Researcher: A loop tryptophan stands out at this site on a bacterial DUF5678 domain-containing protein. The binder is an antibody Fv.

Target: MEEISKEKLSLKEFEKKPDGSWVCVQNADLMTKSGKVIRVLPGTVFRKGCPLWGCEVAEALDEVSAVQ

Starting Fv: VH: EVQLVQSGAEVKKPGSSVKVSCKASGGTSNNYLYSWVRQAPGQGLEWMGVILQSRQTTNYAQKFQGRVTITADESTSTAYMELSSLRSEDTAVYYCARINILADEGPSWGQGTLVTVSS VL: NFMLTQPHSVSESPGKTVTISCTRSSGGDFQGPVQWYQQRPGSAPTTVIYEASNRPSGVPDRFSGSIDSSSNSASLTISGLKTEDEADYYCQSNDNELYSRVFGGGTKLTVL

This is the structural model for those sequences.
């Protein structure tokens, strides 16, 4: 399982959906702790327990939004 | 189910432009992502581009960059795809597809618009 | 270049099960979002699977989708085949490097 670099994660490219999942709303880049860059396009949905590209992106977004 | 109704078939000459519309029925929102996909006769589906209405963000397939413009008019619940510098290989059925990005749903598809490019 | 490869055609008898594959050619593990579309002759596509495994309202539960990371592929499985399932099926995912969407080449399903 890949980990997202939360210190590099920006929230402006994402919106939280009413059901608690997240959706991409602008072209975005996600950085993993291993240094991998994952480009995300609008309309991509991230759900808890449903990793994409081996990453738990929804959990990372929740964590960053909770401290910001 | 949302109904997406596209404009009627068109016959165009090479070098001209075509603008296809895609009107959604029912309630309005700015959370729609519209995709445009085409299908040449006897061929598969080919993605052309997308617009996210709320942010006016567009992405176009590299093949169409510079020739395609996708827009959305929130007040009329209508998306548009304009393809310029038409050539015979642009003859295809053009489909719109739409999703409300804040809902839990898959894309809905329009009925398609045949564009024929011939001299 | 990133490509999604599907078999050109598959066939199977009514009542049986068919699986249509969608394999990513490059760009790392196939772990992105996947949609599946059904297109009957002369008709617009319809969505049968979104986000890898979800069915839109009205799609029978005999349609299912999955991702197999070890084989870098996605699959559409149709059980209890009916003659009305005879159609072309397309997978679609993202080419993230180009902020683009990519369709597979399509699979013609024949039920005979």
């Amino acid at each position: 399982m890949e980990e997202i670099s939360k210190e590099k994660l920006s929230l402006k490219e994402f919106e939280k959906k009413p059901d608690g999942s997240w959706v991409c709303v602008q072209n975005a880049d996600l950085m993993t702790k291993s240094g991998k860059v994952i480009r995300v396009l609008p309309g991509t949905v991230f759900r808890k327990g449903c990793p994409l590209w081996g990453c738990e992106v929804a959990e990372a977004l929740d964590e960053v939004s909770a401290v910001q | 189910e949302v109904q997406l109704v596209q404009s009627g078939a068109e016959v165009k000459k090479p070098g001209s432009s075509v603008k296809v519309s895609c009107k959604a029925s029912g309630g309005t929102s700015n959370n729609y992502l519209y995709s445009w996909v085409r299908q040449a006769p006897g061929q598969g589906l080919e993605w052309m581009g997308v617009i996210l209405q709320s942010r006016q963000t567009t992405n176009y397939a590299q093949k169409f960059q510079g020739r395609v413009t996708i827009t959305a008019d929130e007040s009329t619940s209508t998306a548009y795809m304009e393809l310029s510098s038409l050539r015979s290989e642009d003859t295809a059925v053009y489909y719109c597809a739409r999703i409300n990005i804040l809902a839990d749903e898959g894309p809905s598809w329009g009925q398609g618009t045949l564009v024929t490019v011939s001299s | 270049n990133f490509m999604l490869t599907q078999p050109h055609s598959v066939s199977e008898s009514p009542g049986k099960t068919v699986t249509i594959s969608c394999t990513r050619s490059s760009g790392g593990d196939f772990q992105g979002p996947v949609q599946w579309y059904q297109q009957r002759p002369g008709s617009a596509p319809t969505t049968v699977i979104y986000e890898a495994s979800n069915r839109p309202s009205g799609v029978p539960d005999r349609f299912s989708g999955s991702i197999d990371s070890s084989s870098n592929s996605a699959s559409l499985t149709i059980s209890g085949l009916k003659t009305e399932d005879e159609a072309d099926y397309y997978c679609q995912s993202n080419d993230n490097e180009l902020y683009s969407r990519v369709f597979g080449g399509g699979t013609k399903l024949t039920v005979l």

Modeller: Structures and outcomes here are all computed, with no measured affinities behind them. Numbering is sequential along each chain. H: and L: mark the heavy and light chains, and unprefixed residues are the target's.

Researcher: In CDR-L3, L:Tyr99 lies against Asn27, Arg39, Val40 and Leu41 and hydrogen-bonds to Asp29, while L:Ser100 grazes Leu41. What does L:Tyr99Gln/L:Ser100Asp do?

Modeller: It is predicted to bind far more weakly. Glutamine keeps only Arg39 and Leu41, probably covering less surface than the ring, though either swap could contribute.

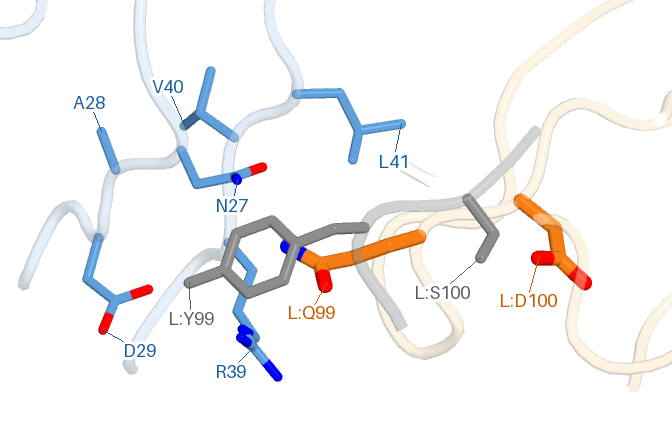
L:Tyr99Gln/L:Ser100Asp near Asp29, Arg39 and Leu41, with old side chains gray, new ones orange and target residues blue. Here and below, any dashes link polar atoms that lie close in one sampled model; the text counts only contacts that most of the models share.

Researcher: H:Arg55, in CDR-H2, pairs with Glu15, touches Val25 and bonds to Lys12's backbone. L:Asn96 contacts Arg39 and Trp53. And H:Arg55Leu/L:Asn96Leu?

Modeller: Predicted binding hardly changes, so the start remains the baseline. H:Leu55 meets Gln26, while L:Leu96 bonds backbone to backbone with Arg39 and nestles against Ile38, Leu52 and Trp53. That hydrophobic packing may offset the lost salt bridge.

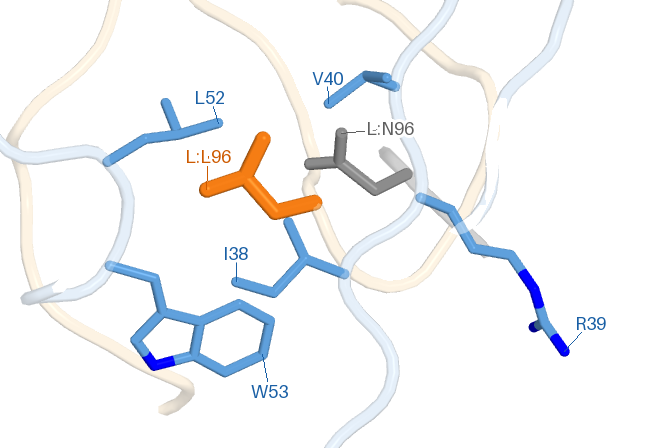
L:Asn96Leu with Ile38, Arg39, Leu52 and Trp53.

Researcher: What about L:Pro33Asn, where the CDR-L1 proline skims Thr44 and Leu52?

Modeller: It is predicted to be harmless but no gain, and is dropped. The asparagine finds no stable partner.

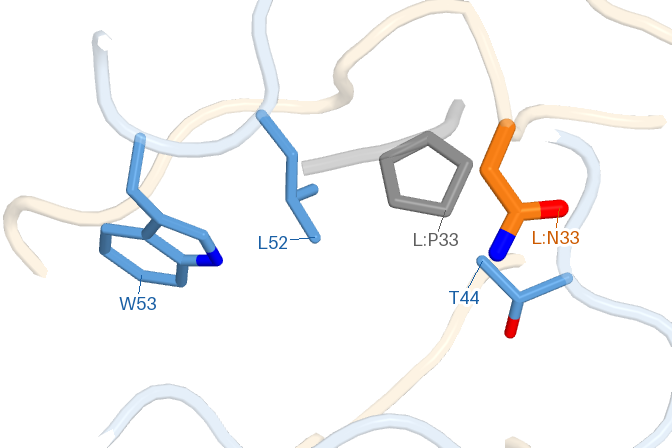
L:Pro33Asn with Thr44, Leu52 and Trp53.

Researcher: H:Asn59 hydrogen-bonds to Asn27, L:Gly32 brushes Leu52, and L:Glu97 holds Arg39 by a salt bridge and a backbone bond. How does H:Asn59Tyr/L:Gly32Val/L:Glu97Tyr fare?

Modeller: It is predicted to bind more tightly and becomes the baseline. H:Tyr59 covers Gln26, Asn27 and Pro42 and bonds to Asn27's backbone. L:Tyr97 trades the salt bridge for Trp53 packing, and L:Val32 still only brushes Leu52. Added aromatic surface may help, but no swap is isolated.

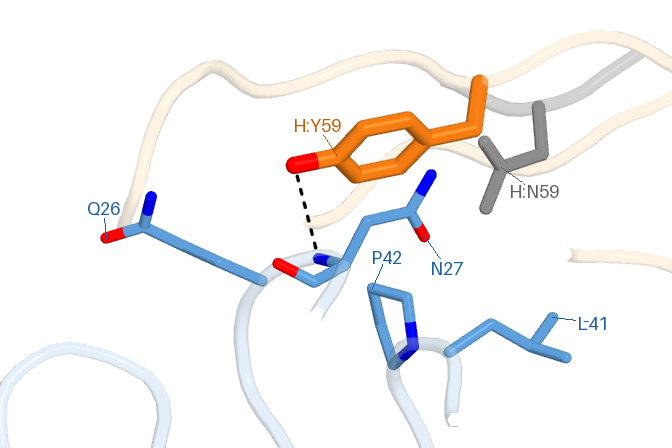
H:Asn59Tyr with Gln26, Asn27 and Pro42.

Researcher: And H:Tyr59Phe, removing the hydroxyl that reaches Asn27's backbone?

Modeller: That is predicted to be very harmful. The ring still meets Asn27 and Pro42 but loses Gln26 and the hydrogen bond, suggesting this polar spot suits a side chain able to hydrogen-bond.

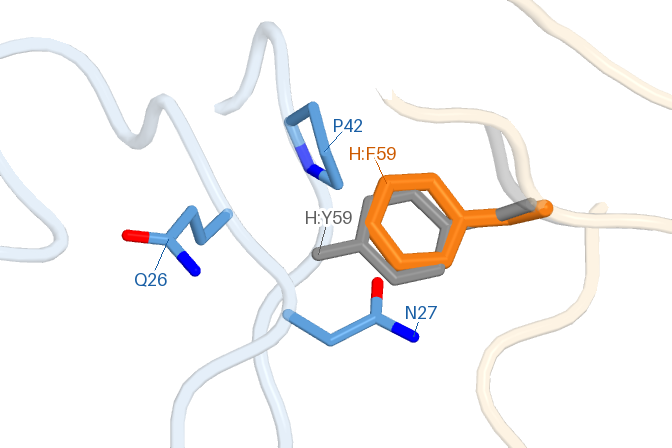
H:Tyr59Phe with Gln26, Asn27 and Pro42.

Researcher: L:Pro33 now lacks a steady contact, while L:Arg101 rests on Leu41 and bonds to Pro42's backbone. What of L:Pro33Ala/L:Arg101Phe?

Modeller: Predicted binding is much weaker. No reliable pose emerges, so contacts cannot explain it, although phenylalanine could not supply arginine's hydrogen bond.

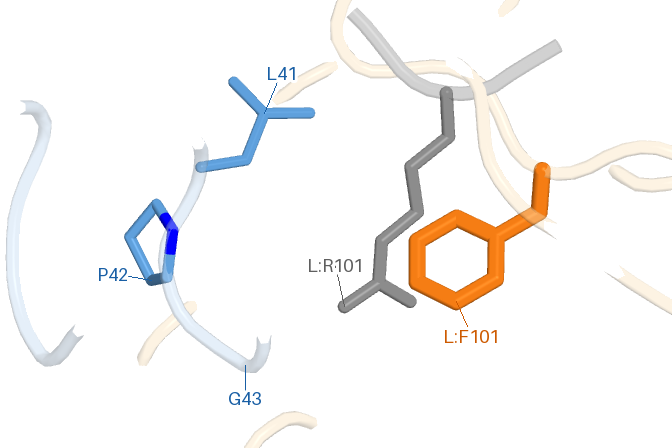
L:Arg101Phe with Leu41, Pro42 and Gly43.

Researcher: Take H:Arg55Lys/L:Asn96Thr/L:Tyr99Arg. Here the arginine contacts Lys12, Val25 and Gln26; the asparagine Ile38, Arg39 and Trp53; and the tyrosine Asn27, Ala28, Asp29 and Arg39.

Modeller: This step is predicted to be strongly harmful. H:Lys55 pairs with Glu15 and L:Arg99 with Asp29, but the latter also sits near Arg39, where like charges may repel. L:Thr96 touches Arg39 and Trp53 without the former hydrogen bonds.

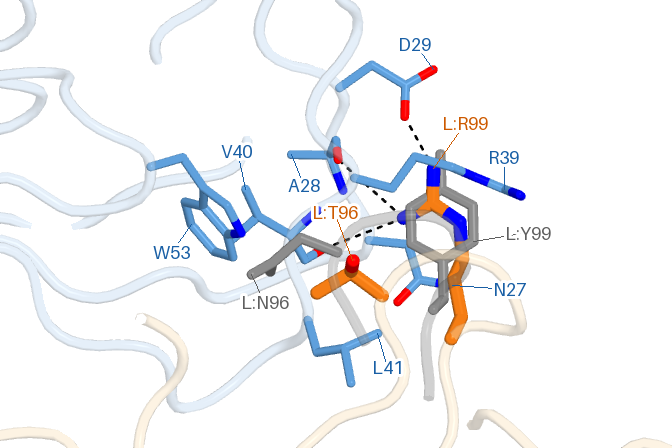
L:Asn96Thr/L:Tyr99Arg with Asp29, Arg39 and Trp53.

Researcher: What about L:Tyr99Ser alone, replacing the ring between Asn27 and Arg39 but keeping a hydroxyl?

Modeller: It is predicted to bind far more weakly. Serine scarcely reaches Asn27, Arg39 or Leu41, and the Asp29 bond disappears. The ring probably both fills space and positions the hydroxyl.

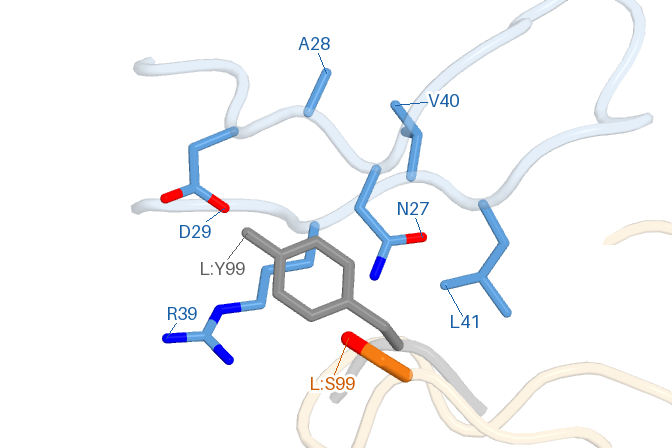
L:Tyr99Ser with Asn27, Asp29 and Arg39.

Researcher: And L:Pro33Asn on this baseline, where the proline has no lasting contact?

Modeller: Now it is predicted to be helpful, and is kept. Asparagine lies against Thr44 and Val45 and bonds to Val45's backbone. L:Val32 gains Val45 and Arg47, although CDR-H3 loses contacts. The different result may reflect having valine instead of glycine next door.

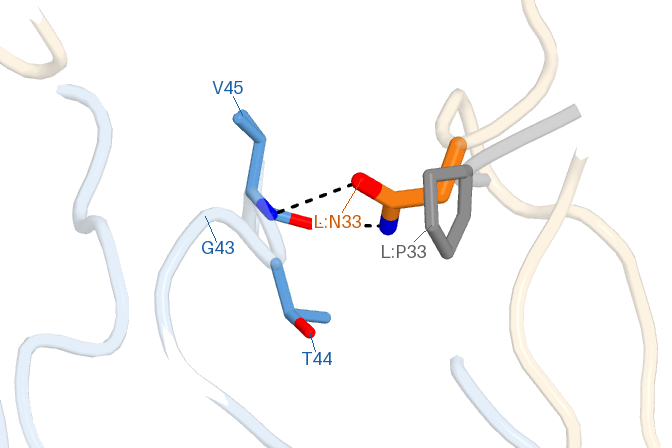
L:Pro33Asn with Gly43, Thr44 and Val45.

Researcher: L:Tyr99 still spans Asn27, Ala28, Asp29 and Arg39. How does L:Tyr99Thr do?

Modeller: Much weaker binding is predicted. Threonine touches Arg39 and Leu41 but seems too short for Asp29.

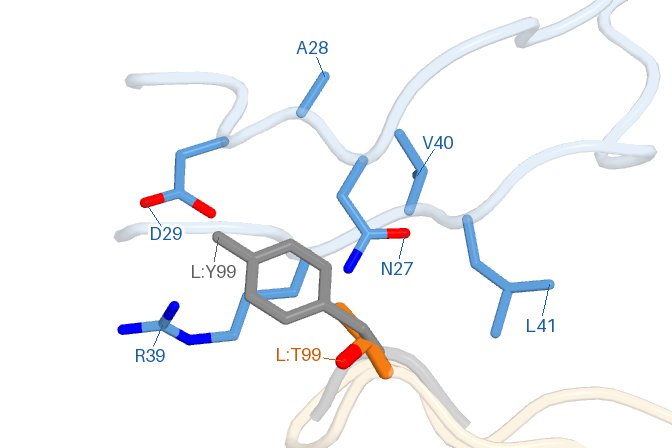
L:Tyr99Thr with Asp29, Arg39 and Leu41.

Researcher: In CDR-H3, H:Leu102 grazes Glu15, Lys17, Pro18 and Val23, and H:Ala103 grazes Lys17. What does H:Leu102Gln/H:Ala103Gln change?

Modeller: Little in predicted binding, so the baseline stays. H:Gln102 bonds to Glu15 and leans on Lys17, which H:Gln103 hardly reaches. The new bond may merely replace one to water.

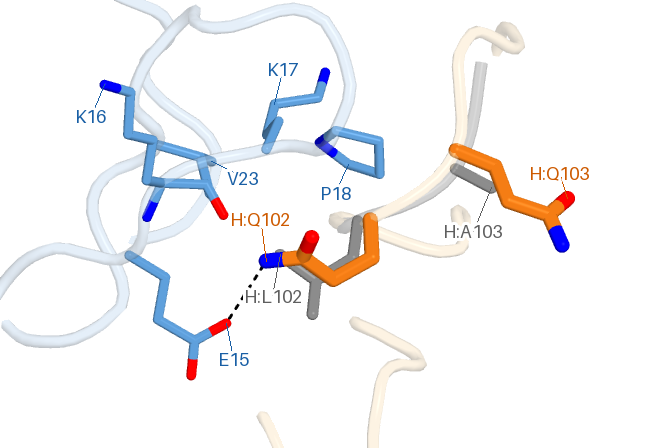
H:Leu102Gln/H:Ala103Gln with Glu15 and Lys17.

Researcher: L:Gln31 sits against Phe46 and Cys50, bonding to the latter's backbone. L:Tyr97 touches Trp53, and its backbone bonds to Arg39. What about L:Gln31Gly/L:Tyr97Glu?

Modeller: The pair is predicted to bind more tightly and is carried forward. Glycine only skims Cys50, Pro51 and Leu52, and glutamate keeps tyrosine's contacts, so contacts don't explain the gain. Loop flexibility or negative charge near Arg39 might.

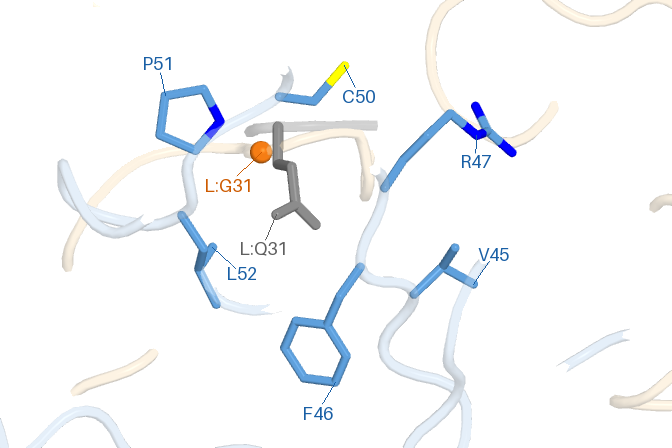
L:Gln31Gly with Phe46, Cys50, Pro51 and Leu52.

Researcher: Consider L:Asn94Ser/L:Glu97Gly/L:Tyr99Asn. The asparagine touches Leu41 and bonds to Thr44, the glutamate meets Arg39 and Trp53, and the tyrosine keeps its packing and Asp29 bond.

Modeller: Together they are predicted to be very harmful. L:Ser94 disengages, L:Gly97 nearly does, and L:Asn99 touches only Leu41. The smaller residues probably strip away much of CDR-L3's contact surface.

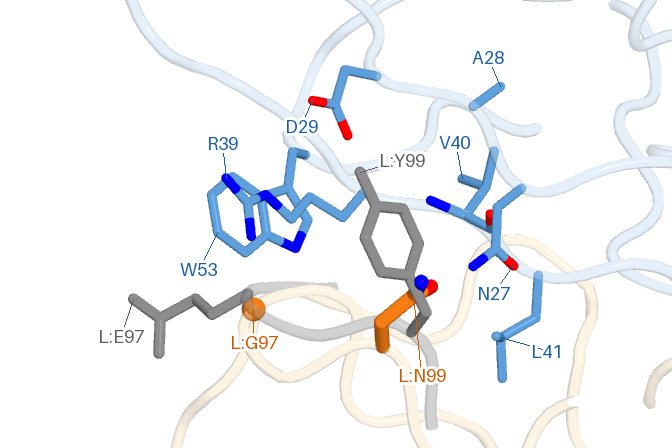
L:Glu97Gly/L:Tyr99Asn with Asp29, Arg39, Leu41 and Trp53.

Researcher: And H:Tyr59Ser/L:Asn94Tyr/L:Arg101Tyr? The tyrosine covers Gln26, Asn27 and Pro42, while the other two flank Leu41, bonding to Thr44 and Pro42 respectively.

Modeller: Predicted binding is about level, and the baseline stands. H:Ser59 meets Leu41, L:Tyr94 meets Val40 and Leu52, and L:Tyr101 keeps arginine's contacts while adding bonds to Thr44. Light-chain gains may balance the lost heavy-chain ring.

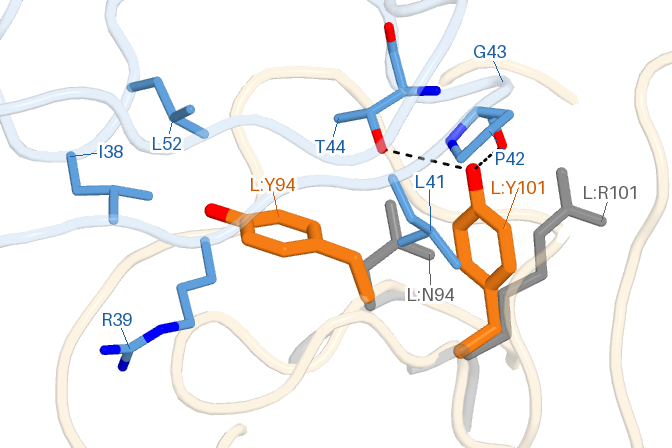
L:Asn94Tyr/L:Arg101Tyr with Leu41, Pro42, Thr44 and Leu52.

Researcher: H:Arg55 now engages Lys12, Glu15, Val25 and Gln26, and L:Glu97 engages Arg39 and Trp53. What follows from H:Arg55Asp/L:Glu97Tyr?

Modeller: This variant is predicted to bind far more weakly. Aspartate just brushes Gln26, and L:Tyr97 has no stable contact. Since an earlier baseline accommodates that tyrosine, reversing the charge near Glu15 seems the likelier cause.

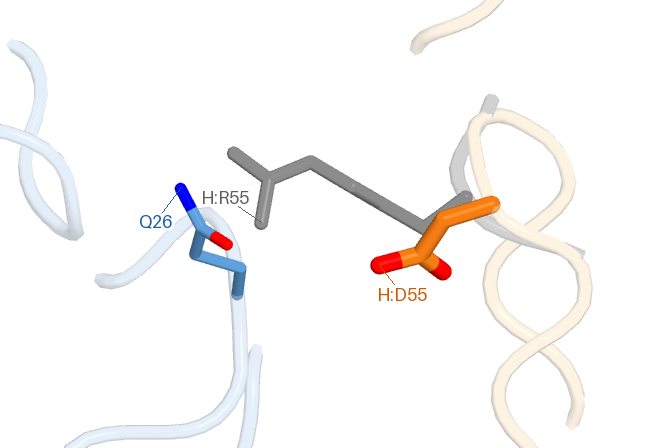
H:Arg55Asp near Gln26, with the old binder laid onto the new pose.

Researcher: What about H:Arg55Val/L:Gly28Val/L:Phe30Glu, replacing that same arginine plus CDR-L1 residues that graze Trp53 and Leu52 respectively?

Modeller: It is predicted to be severely harmful. L:Val28 rests on Trp53 and L:Glu30 bonds to it, but H:Val55 holds nothing. The Trp53 contacts apparently cannot make up for arginine's network.

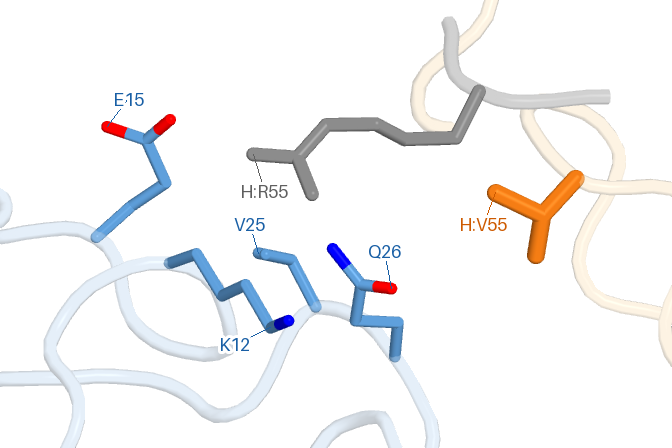
H:Arg55Val with Lys12, Glu15, Val25 and Gln26.

Researcher: H:Tyr59 covers Gln26, Asn27 and Pro42, while L:Asn96 touches Ile38 and Trp53 and bonds to Arg39's backbone. How does H:Tyr59Asn/L:Asn96Thr compare?

Modeller: It is predicted to bind about as well, and is not adopted. H:Asn59 bonds to Asn27 and touches Leu41. L:Thr96 keeps Ile38 and the backbone pairing with Arg39, and bonds to Trp53. These polar contacts plausibly substitute for those lost.

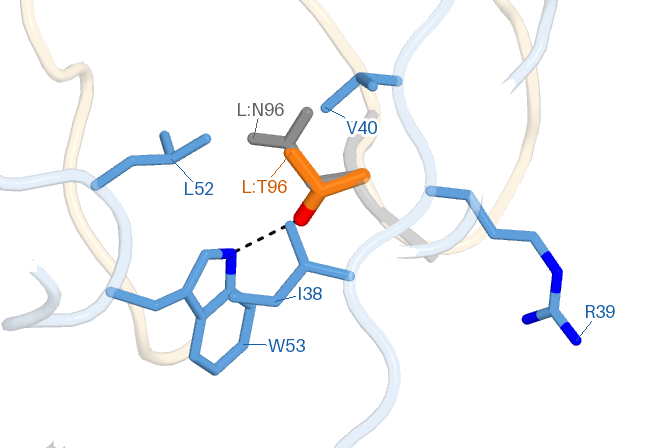
L:Asn96Thr with Ile38, Arg39 and Trp53.

Researcher: Which design is best overall?

Modeller: The one carrying H:Asn59Tyr/L:Gln31Gly/L:Gly32Val/L:Pro33Asn, which is predicted to bind far more tightly than the start.

Its sequence: VH: EVQLVQSGAEVKKPGSSVKVSCKASGGTSNNYLYSWVRQAPGQGLEWMGVILQSRQTTYYAQKFQGRVTITADESTSTAYMELSSLRSEDTAVYYCARINILADEGPSWGQGTLVTVSS VL: NFMLTQPHSVSESPGKTVTISCTRSSGGDFGVNVQWYQQRPGSAPTTVIYEASNRPSGVPDRFSGSIDSSSNSASLTISGLKTEDEADYYCQSNDNELYSRVFGGGTKLTVL

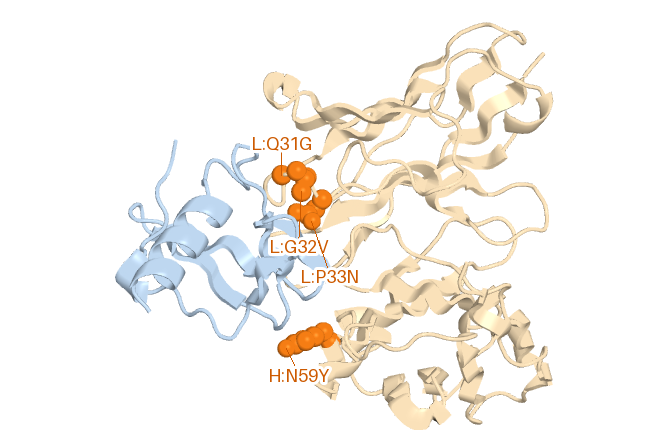
The whole final complex, target pale blue and binder pale orange, with side chains that differ from the start as orange spheres.

Researcher: What does this target want from a binder?

Modeller: The predictions most clearly favor L:Tyr99, with its ring against Asn27 and Arg39 and its hydroxyl at Asp29. They also favor a long, positive H:Arg55 reaching Glu15 and Lys12's backbone, though leucine is tolerated alongside L:Asn96Leu.

H:Tyr59 and L:Arg101 bond to the target's backbone, and their tolerated replacements, seen only in combinations, can all hydrogen-bond. L:Asn96 and L:Glu97 hold Arg39 partly through their own backbones and allow some variety. In CDR-L1, L:Asn33 reaches Val45's backbone, but helps only in a background that includes L:Val32.

The predictions argue against shrinking L:Tyr99 or putting phenylalanine in place of H:Tyr59. Less certainly, since those swaps come in groups, they disfavor phenylalanine for L:Arg101, positive charge beside Arg39 and negative charge facing Glu15.